The target is a DUF192 domain-containing protein from Sphingomonadales.

Target sequence: MKMRRLLPLLAAGLALACSPGSQAGTTSAAQGQQGETPAAPARHPVSDLEVIDLSVMTGEARRTFKVEVAATQPDQARGLMFRTELGADEGMLFPSHEPMVRSFWMKNTPLSLDIIFIGPDRRIINIAANTVPYSLDSVVSDGPAIAVLELKGGRAAELGIAPGDKAEW

Starting binder sequence: QEEGYEYQILRHKKTGDLIMHRYDPKSPNYEDAKVFKRKPGEKEYIELSDEEYKEFAKAYEDYEMIQ

In silico complex, binder last:
């Protein structure tokens, strides 16, 4: 039995889909199988964390990632520790309940990461790019952050993701 | 071999020295994870000191993941 996320309440606010016929013709399984309930939220096979979409706007381009959400303190403390694989369009999101300066490290982490700090306006504050695997050196946000995004090391530069860019999730 | 642990093994590309990262995938406490070393020809893995961990971290590019 799965607990419903707050997002289902927001999806129910899409009353435009209240007509069964309005869902006809979409590319989803719901279109080919009218009346079918939406699939359960995606969960990561390694961590069992919820996976959501997160987009970063780089100029007019939208860069979308599938991110694991580390919502609880134990999940955030573990982060991507022990992980040996992270796809170019994958990542992990570390939300804060309130804006605060965040401090991150690479303890027990064999992957190089880009650690991206996101401020209260959902714009990137600063990026610690190409972090050194296993390093115990802290990287710190340049101001209060509401979330931290970790991507594969070097990915931010590849896509032109920079401080001031807007993130959406 | 301890039950419930997973292991990642790295090998130094030039010396053959081994690093073993042992962790419990179900533990909520990441501090239960440990890192060990073993030289070629030795029987036992010995836990890294804090200084040896820092040395390994600085030299990480000299190692390759083999398990």
């Amino acid at each position: 039995m799965k607990m419903r996320r707050l997002l289902p309440l927001l999806a129910a606010g899409l009353a435009l889909a209240c007509s069964p016929g309005s869902q006809a013709g979409t590319t989803s399984a719901a279109q080919g199988q009218q009346g079918e309930t939406p699939a359960a939220p995606a969960r990561h096979p390694v961590s069992d964390l919820e996976v959501i979409d997160l987009s970063v706007m780089t100029g007019e381009a939208r860069r979308t990632f599938k991110v694991e959400v580390a919502a609880t303190q134990p999940d955030q403390a573990r982060g991507l520790m022990f992980r040996t694989e992270l796809g170019a369009d994958e990542g992990m999101l570390f939300p804060s309940h309130e804006p605060m300066v965040r401090s991150f490290w690479m303890k027990n982490t064999p992957l190089s990461l880009d650690i991206i700090f996101i401020g209260p306006d959902r714009r990137i504050i600063n990026i610690a790019a190409n972090t050194v695997p296993y390093s115990l050196d802290s990287v710190v946000s340049d101001g209060p952050a509401i979330a931290v995004l970790e991507l594969k090391g070097g990915r931010a530069a590849e896509l032109g993701i920079a401080p001031g860019d807007k993130a959406e999730w | 071999q301890e039950e419930g642990y997973e292991y990642q093994i790295l090998r130094h590309k030039k010396t053959g020295d081994l690093i073993m990262h042992r962790y419990d995938p179900k533990s909520p406490n990441y501090e239960d994870a440990k890192v060990f070393k073993r030289k070629p020809g030795e029987k036992e893995y010995i836990e890294l000191s804090d200084e040896e961990y820092k040395e390994f971290a600085k030299a990480y590019e000299d190692y390759e993941m083999i398990q």

All structures and outcomes here come from computation, not from laboratory measurement.

## Trial 1: position 53

The binder receives phenylalanine in place of Tyr53, a helix residue that hydrogen-bonds to the target's Asn108, backbone included, and lies against its Tyr134 and Leu136. The variant is a far poorer predicted binder and cannot be placed reliably on the target. Only the hydroxyl is removed, so its bonding to Asn108 probably anchors the helix.

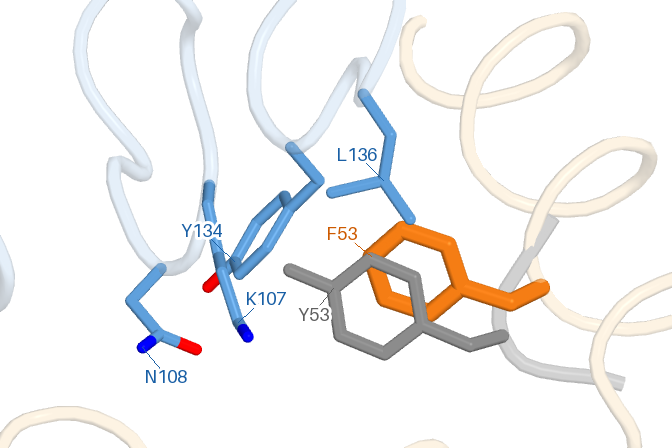
Phenylalanine (orange, new) in place of Tyr53 (gray, old), with target residues Asn108, Tyr134 and Leu136 (blue). The close-ups each come from a single predicted structure, whose polar contacts are dashed; the text goes by what most predictions agree on, which may be fewer bonds.

## Trial 2: position 8

Glutamate goes in place of Gln8, which on the binder's first strand touches the target's Phe82 and hydrogen-bonds to its backbone. This ranks far lower, with no dependable binding arrangement. Glutamate keeps the shape but adds a charge and cannot donate a hydrogen bond, suggesting that the amide serves as a donor.

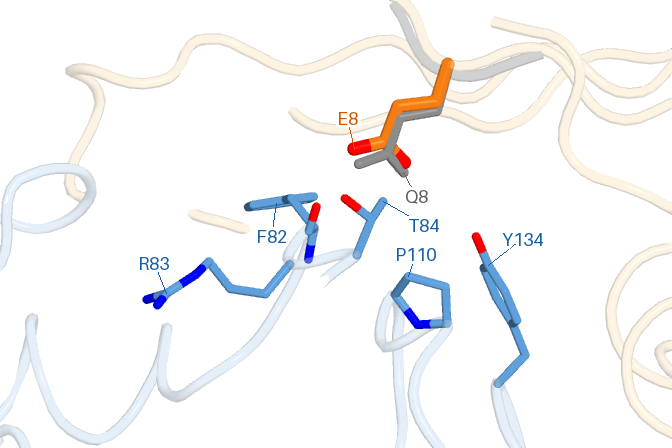
Glutamate in place of Gln8, with target Phe82 and Thr84.

## Trial 3: position 60

Histidine is tried in place of Tyr60, a helix residue that contacts the target's Pro110, Pro133 and Tyr134 and bonds to the Pro110 backbone. The result is a much better predicted binder and becomes the parent sequence, the base for subsequent trials. His60 keeps only Pro133 and Tyr134. The binder shifts: its His21 loses a hydrogen bond to target Tyr134, and its Tyr53 trades one Asn108 bond for the Tyr134 backbone. The smaller ring may seat better, though the contacts alone do not explain the gain.

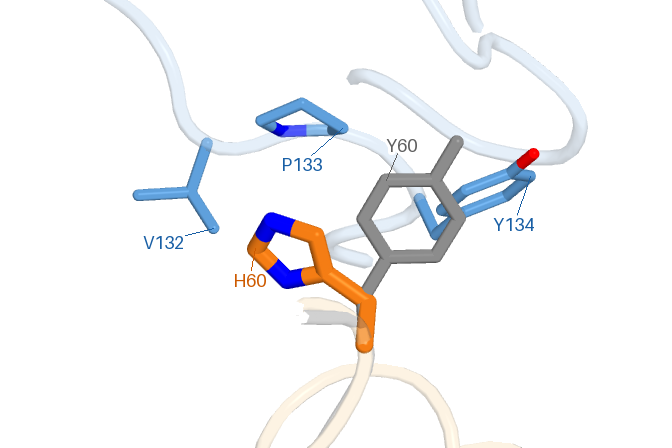
Histidine in place of Tyr60, with target Pro133 and Tyr134.

## Trial 4: position 10

Next comes phenylalanine in place of Leu10, a strand residue resting against the target's Tyr134. The substitution is predicted to destabilize the complex strongly. The ring still meets Tyr134, but the binder moves, and the backbones of its Asp24 and Ser27 lose their bonds to target Arg78. The extra bulk probably does not fit.

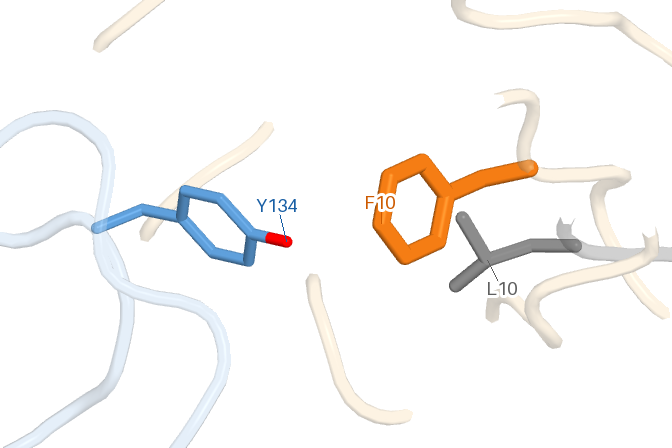
Phenylalanine in place of Leu10, with target Tyr134.

## Trial 5: positions 8 and 33

Glutamate in place of Gln8 is paired with leucine in place of Ala33; both original residues touch the target's Phe82. The pair ranks far below the parent sequence and has no convincing position on the target. Glutamate alone was similarly damaging, so little can be concluded about leucine.

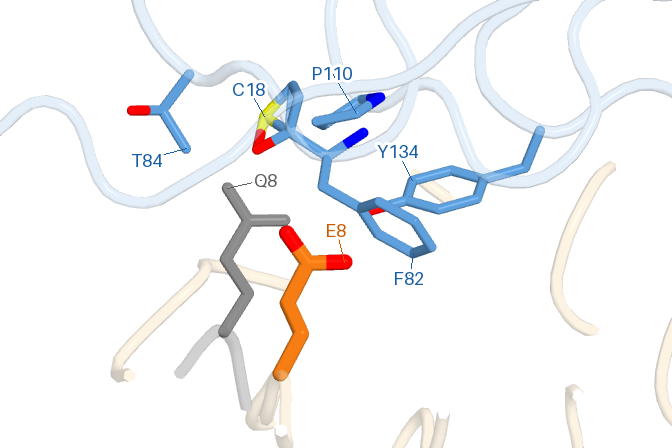
Glutamate in place of Gln8, with target Phe82 and Thr84.

## Trial 6: position 57

The helix takes serine in place of Ala57, whose methyl group meets the target's Tyr134. This is a poorer predicted binder. Serine keeps the contact, but the binder shifts and its Lys54 leaves target Leu136. A hydroxyl may be unwelcome against the aromatic ring.

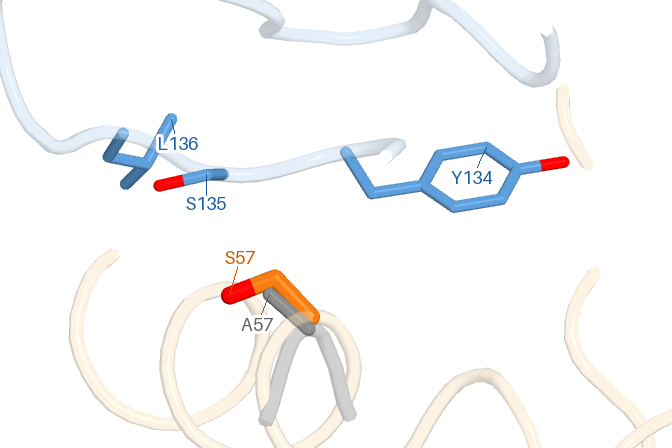
Serine in place of Ala57, with target Tyr134 and Leu136.

## Trial 7: positions 27 and 35

This trial puts tyrosine in place of Ser27, whose backbone bonds to the target's Arg78, and leucine in place of Val35, which grazes its Asn108. The variant ranks much lower. Leu35 remains marginal, while Tyr27 makes no lasting contact and the binder's Asp24 also loses Arg78. A disturbed loop is the likely cause, although neither substitution is tested alone.

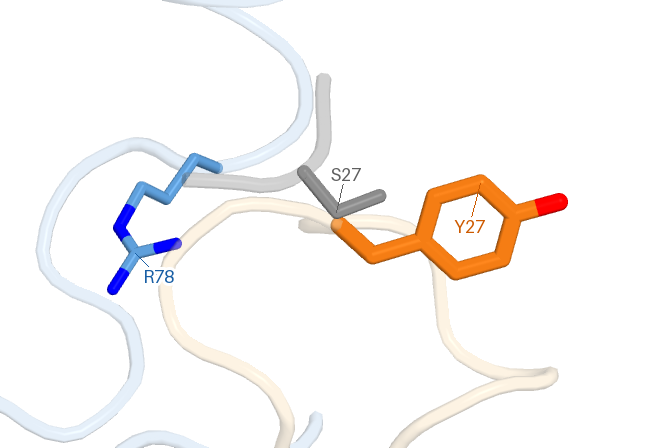
Tyrosine in place of Ser27, with target Arg78.

## Trial 8: position 30

Phenylalanine stands in place of Tyr30, a loop residue touching the target's Ala77 and Met81. The ranking is essentially unchanged, and the parent sequence stays. Phe30 contacts target Arg78, Met81 and Phe82, while Arg78 exchanges its bonds to the binder's Asp24 and Ser27 for one to the Pro25 backbone. Gains and losses may cancel.

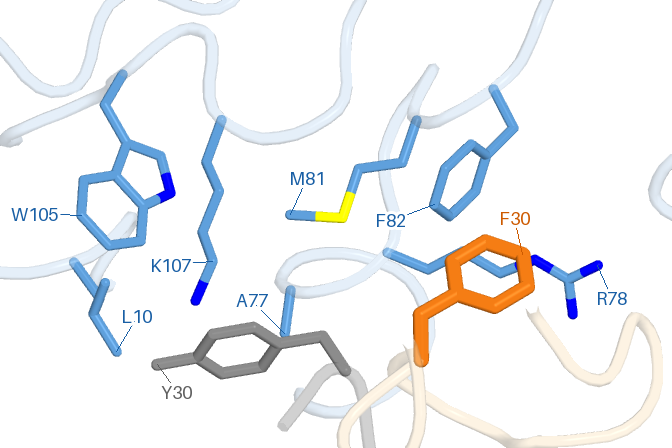
Phenylalanine in place of Tyr30, with target Ala77, Arg78, Met81 and Phe82.

## Trial 9: position 30

The same site, beside the target's Ala77 and Met81, now gets isoleucine in place of Tyr30. This is predicted to stabilize the complex greatly and is carried forward. Ile30 reaches the same target residues as phenylalanine, yet the loop keeps its original bonds to Arg78. A compact, branched side chain seems to fit here without displacing them.

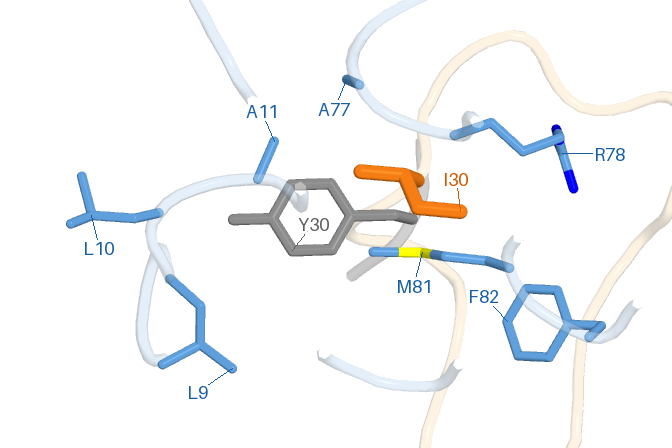
Isoleucine in place of Tyr30, with target Arg78, Met81 and Phe82.

## Trial 10: position 47

Leucine is introduced in place of Glu47, a loop residue with no persistent target contact. The variant ranks about level and is not kept. Leucine also stays off the target, which presumably explains the indifference.

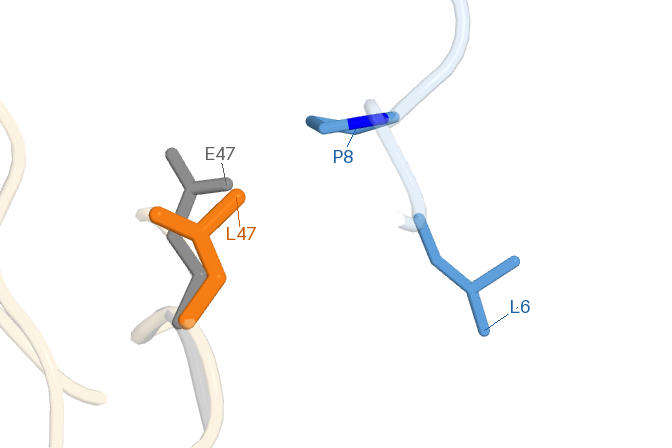
Leucine in place of Glu47, with target Leu6 and Pro8.

## Trial 11: positions 21 and 28

Here the binder has phenylalanine in place of His21, a strand residue contacting the target's Phe82 and Tyr134, and glutamate in place of Pro28, which only brushes its Pro74. The pair ranks higher, and both substitutions enter the parent sequence. Phe21 adds target Asn108 to its contacts, Glu28 settles against Pro74, and the binder's Tyr53 swaps the Tyr134 backbone for its earlier Asn108 bond. A nonpolar ring plausibly suits the aromatic surroundings, but the credit cannot be divided.

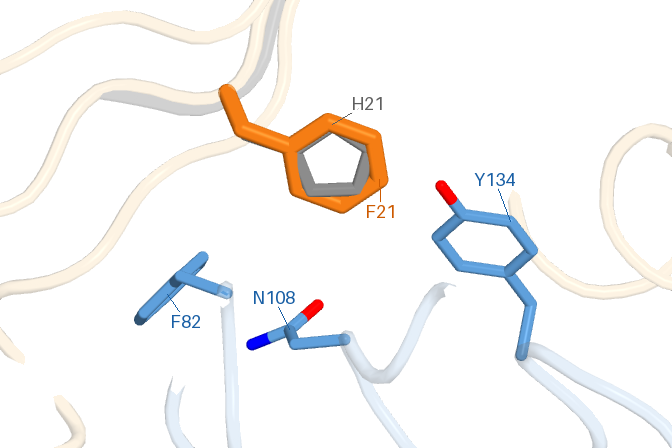
Phenylalanine in place of His21, with target Phe82, Asn108 and Tyr134.

## Trial 12: positions 8 and 53

Leucine in place of Gln8 accompanies asparagine in place of Tyr53, altering the residues that bond to the target's Phe82 and Asn108. Predicted binding is far poorer, and no reliable placement emerges. Leucine's side chain cannot hydrogen-bond and asparagine is probably too short, so either could be responsible.

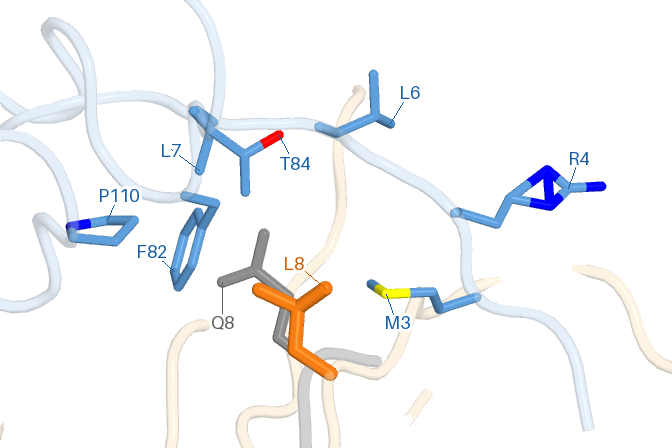
Leucine in place of Gln8, with target Phe82 and Thr84.

## Trial 13: positions 21 and 67

This variant carries glutamate in place of Phe21, which touches the target's Phe82, Asn108 and Tyr134, and methionine in place of the terminal Gln67, which has no regular contact. It ranks much lower. Glu21 keeps Phe82 and hydrogen-bonds to Tyr134, but it loses Asn108, and the binder's Tyr53 gives up one bond to that residue. Met67 stays clear, so a charge among aromatic rings is the likelier, though unproven, culprit.

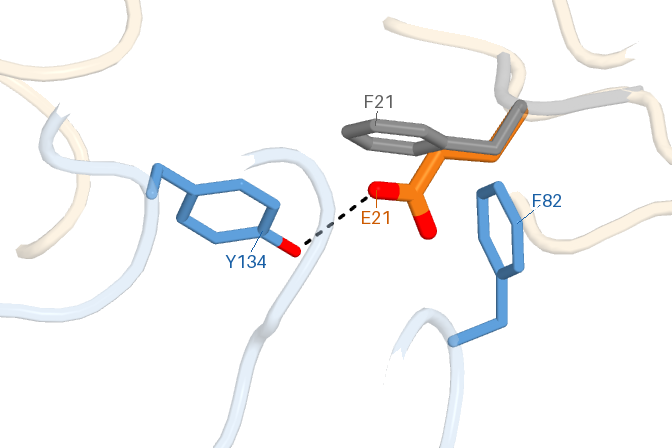
Glutamate in place of Phe21, with target Phe82 and Tyr134.

## Trial 14: position 6

The first strand receives proline in place of Glu6, which does not consistently touch the target. The change is predicted to destabilize the complex severely. Proline makes no stable contact either, so contacts offer no explanation. Lacking a backbone NH, it may distort the strand that carries Gln8.

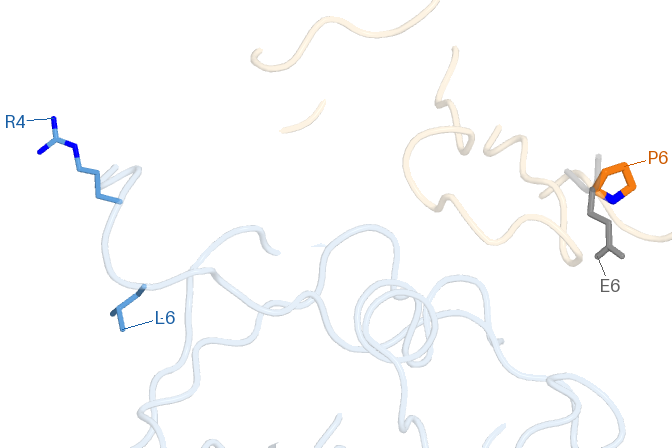
Proline in place of Glu6, with target Arg4 and Leu6.

## Trial 15: position 30

Threonine is tested in place of Ile30, now lying against the target's Arg78 and Met81. It ranks about the same, and isoleucine stays. Thr30 keeps both contacts and adds target Ala77. Both residues branch at the beta carbon, so shape may matter more here than hydrophobicity.

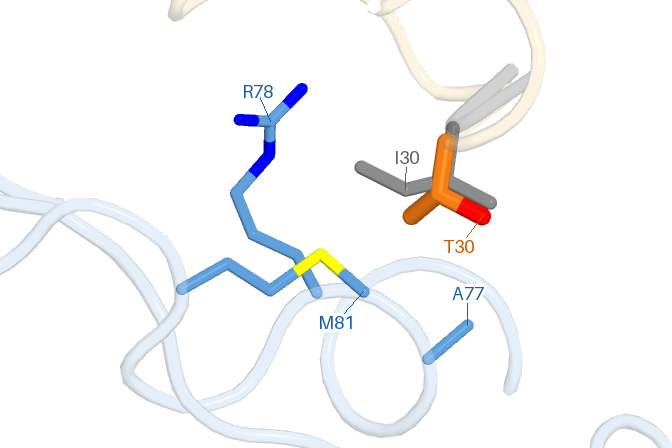
Threonine in place of Ile30, with target Ala77, Arg78 and Met81.

## Trial 16: position 8

The binder gets tyrosine in place of Gln8, its link to the target's Phe82 backbone. A much poorer predicted binder results. Tyr8 touches target Phe82 and Pro110, but the hydrogen bond disappears and the binder's Met65 loses Pro110. Extra bulk apparently cannot replace a well-placed amide.

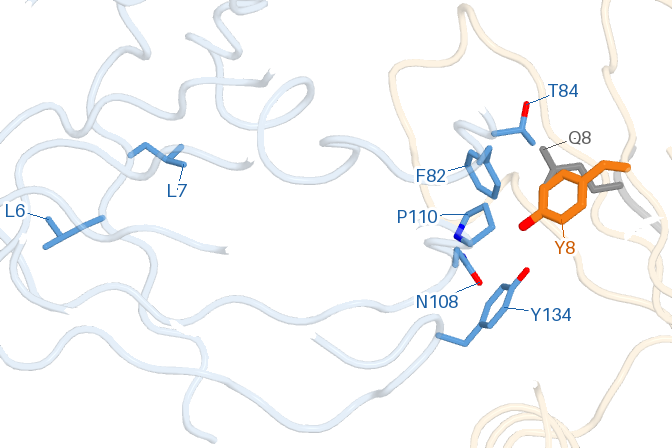
Tyrosine in place of Gln8, with target Phe82 and Pro110.

## Trial 17: position 23

The second strand takes phenylalanine in place of Tyr23, which leans on the target's Phe82. The ranking barely moves, so tyrosine is retained. Phe23 makes the same contact, suggesting that this hydroxyl, unlike that of Tyr53, is dispensable.

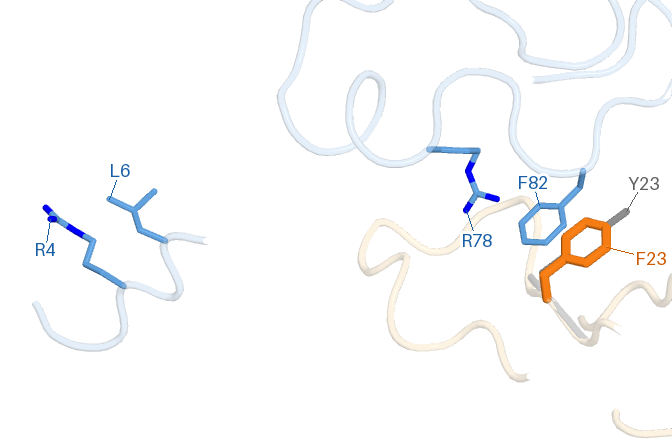
Phenylalanine in place of Tyr23, with target Phe82.

## Trial 18: position 28

Lysine goes in place of Glu28, which lies against the target's Pro74. Predicted binding is about equal, and glutamate remains. Lys28 instead forms a salt bridge with target Asp75, perhaps merely exchanging one modest contact for another.

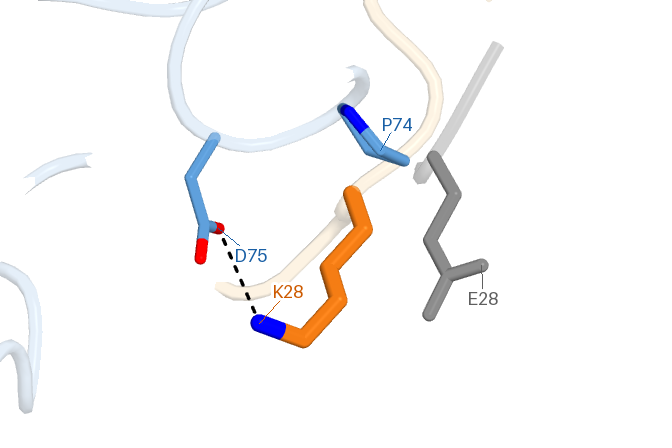
Lysine in place of Glu28, with target Pro74 and Asp75.

## What the predictions favor

The best design carries Phe21, Glu28, Ile30 and His60. It ranks far above the start, with a confidently predicted interface.

Final binder sequence: QEEGYEYQILRHKKTGDLIMFRYDPKSENIEDAKVFKRKPGEKEYIELSDEEYKEFAKAHEDYEMIQ

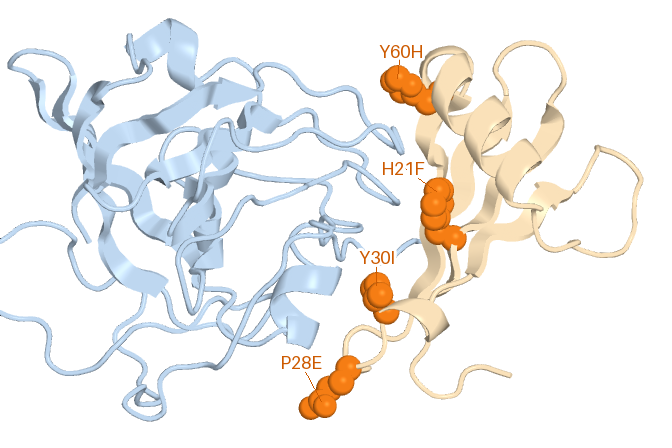
The final complex, with the target pale blue, the binder pale orange and the substituted side chains as orange spheres.

The predictions favor preserving the binder's polar anchors: the Gln8 amide at the target's Phe82 backbone, the Tyr53 hydroxyl at its Asn108, and loop backbone bonds to its Arg78. Around the target's Phe82 and Tyr134, they favor close-fitting, largely nonpolar binder residues: Leu10, Ala57, a ring at 23 and probably Phe21. Smaller residues outrank tyrosine at two binder positions: histidine at 60, beside target Pro133, and a beta-branched side chain at 30, beside target Met81.

Binder position 28 tolerates either charge, and 47 accepts leucine. The substitutions to avoid are those that remove an anchor, add bulk at 10, add polarity at 57 or put proline at 6, and probably those that place a charge at 21 or a large ring at 27.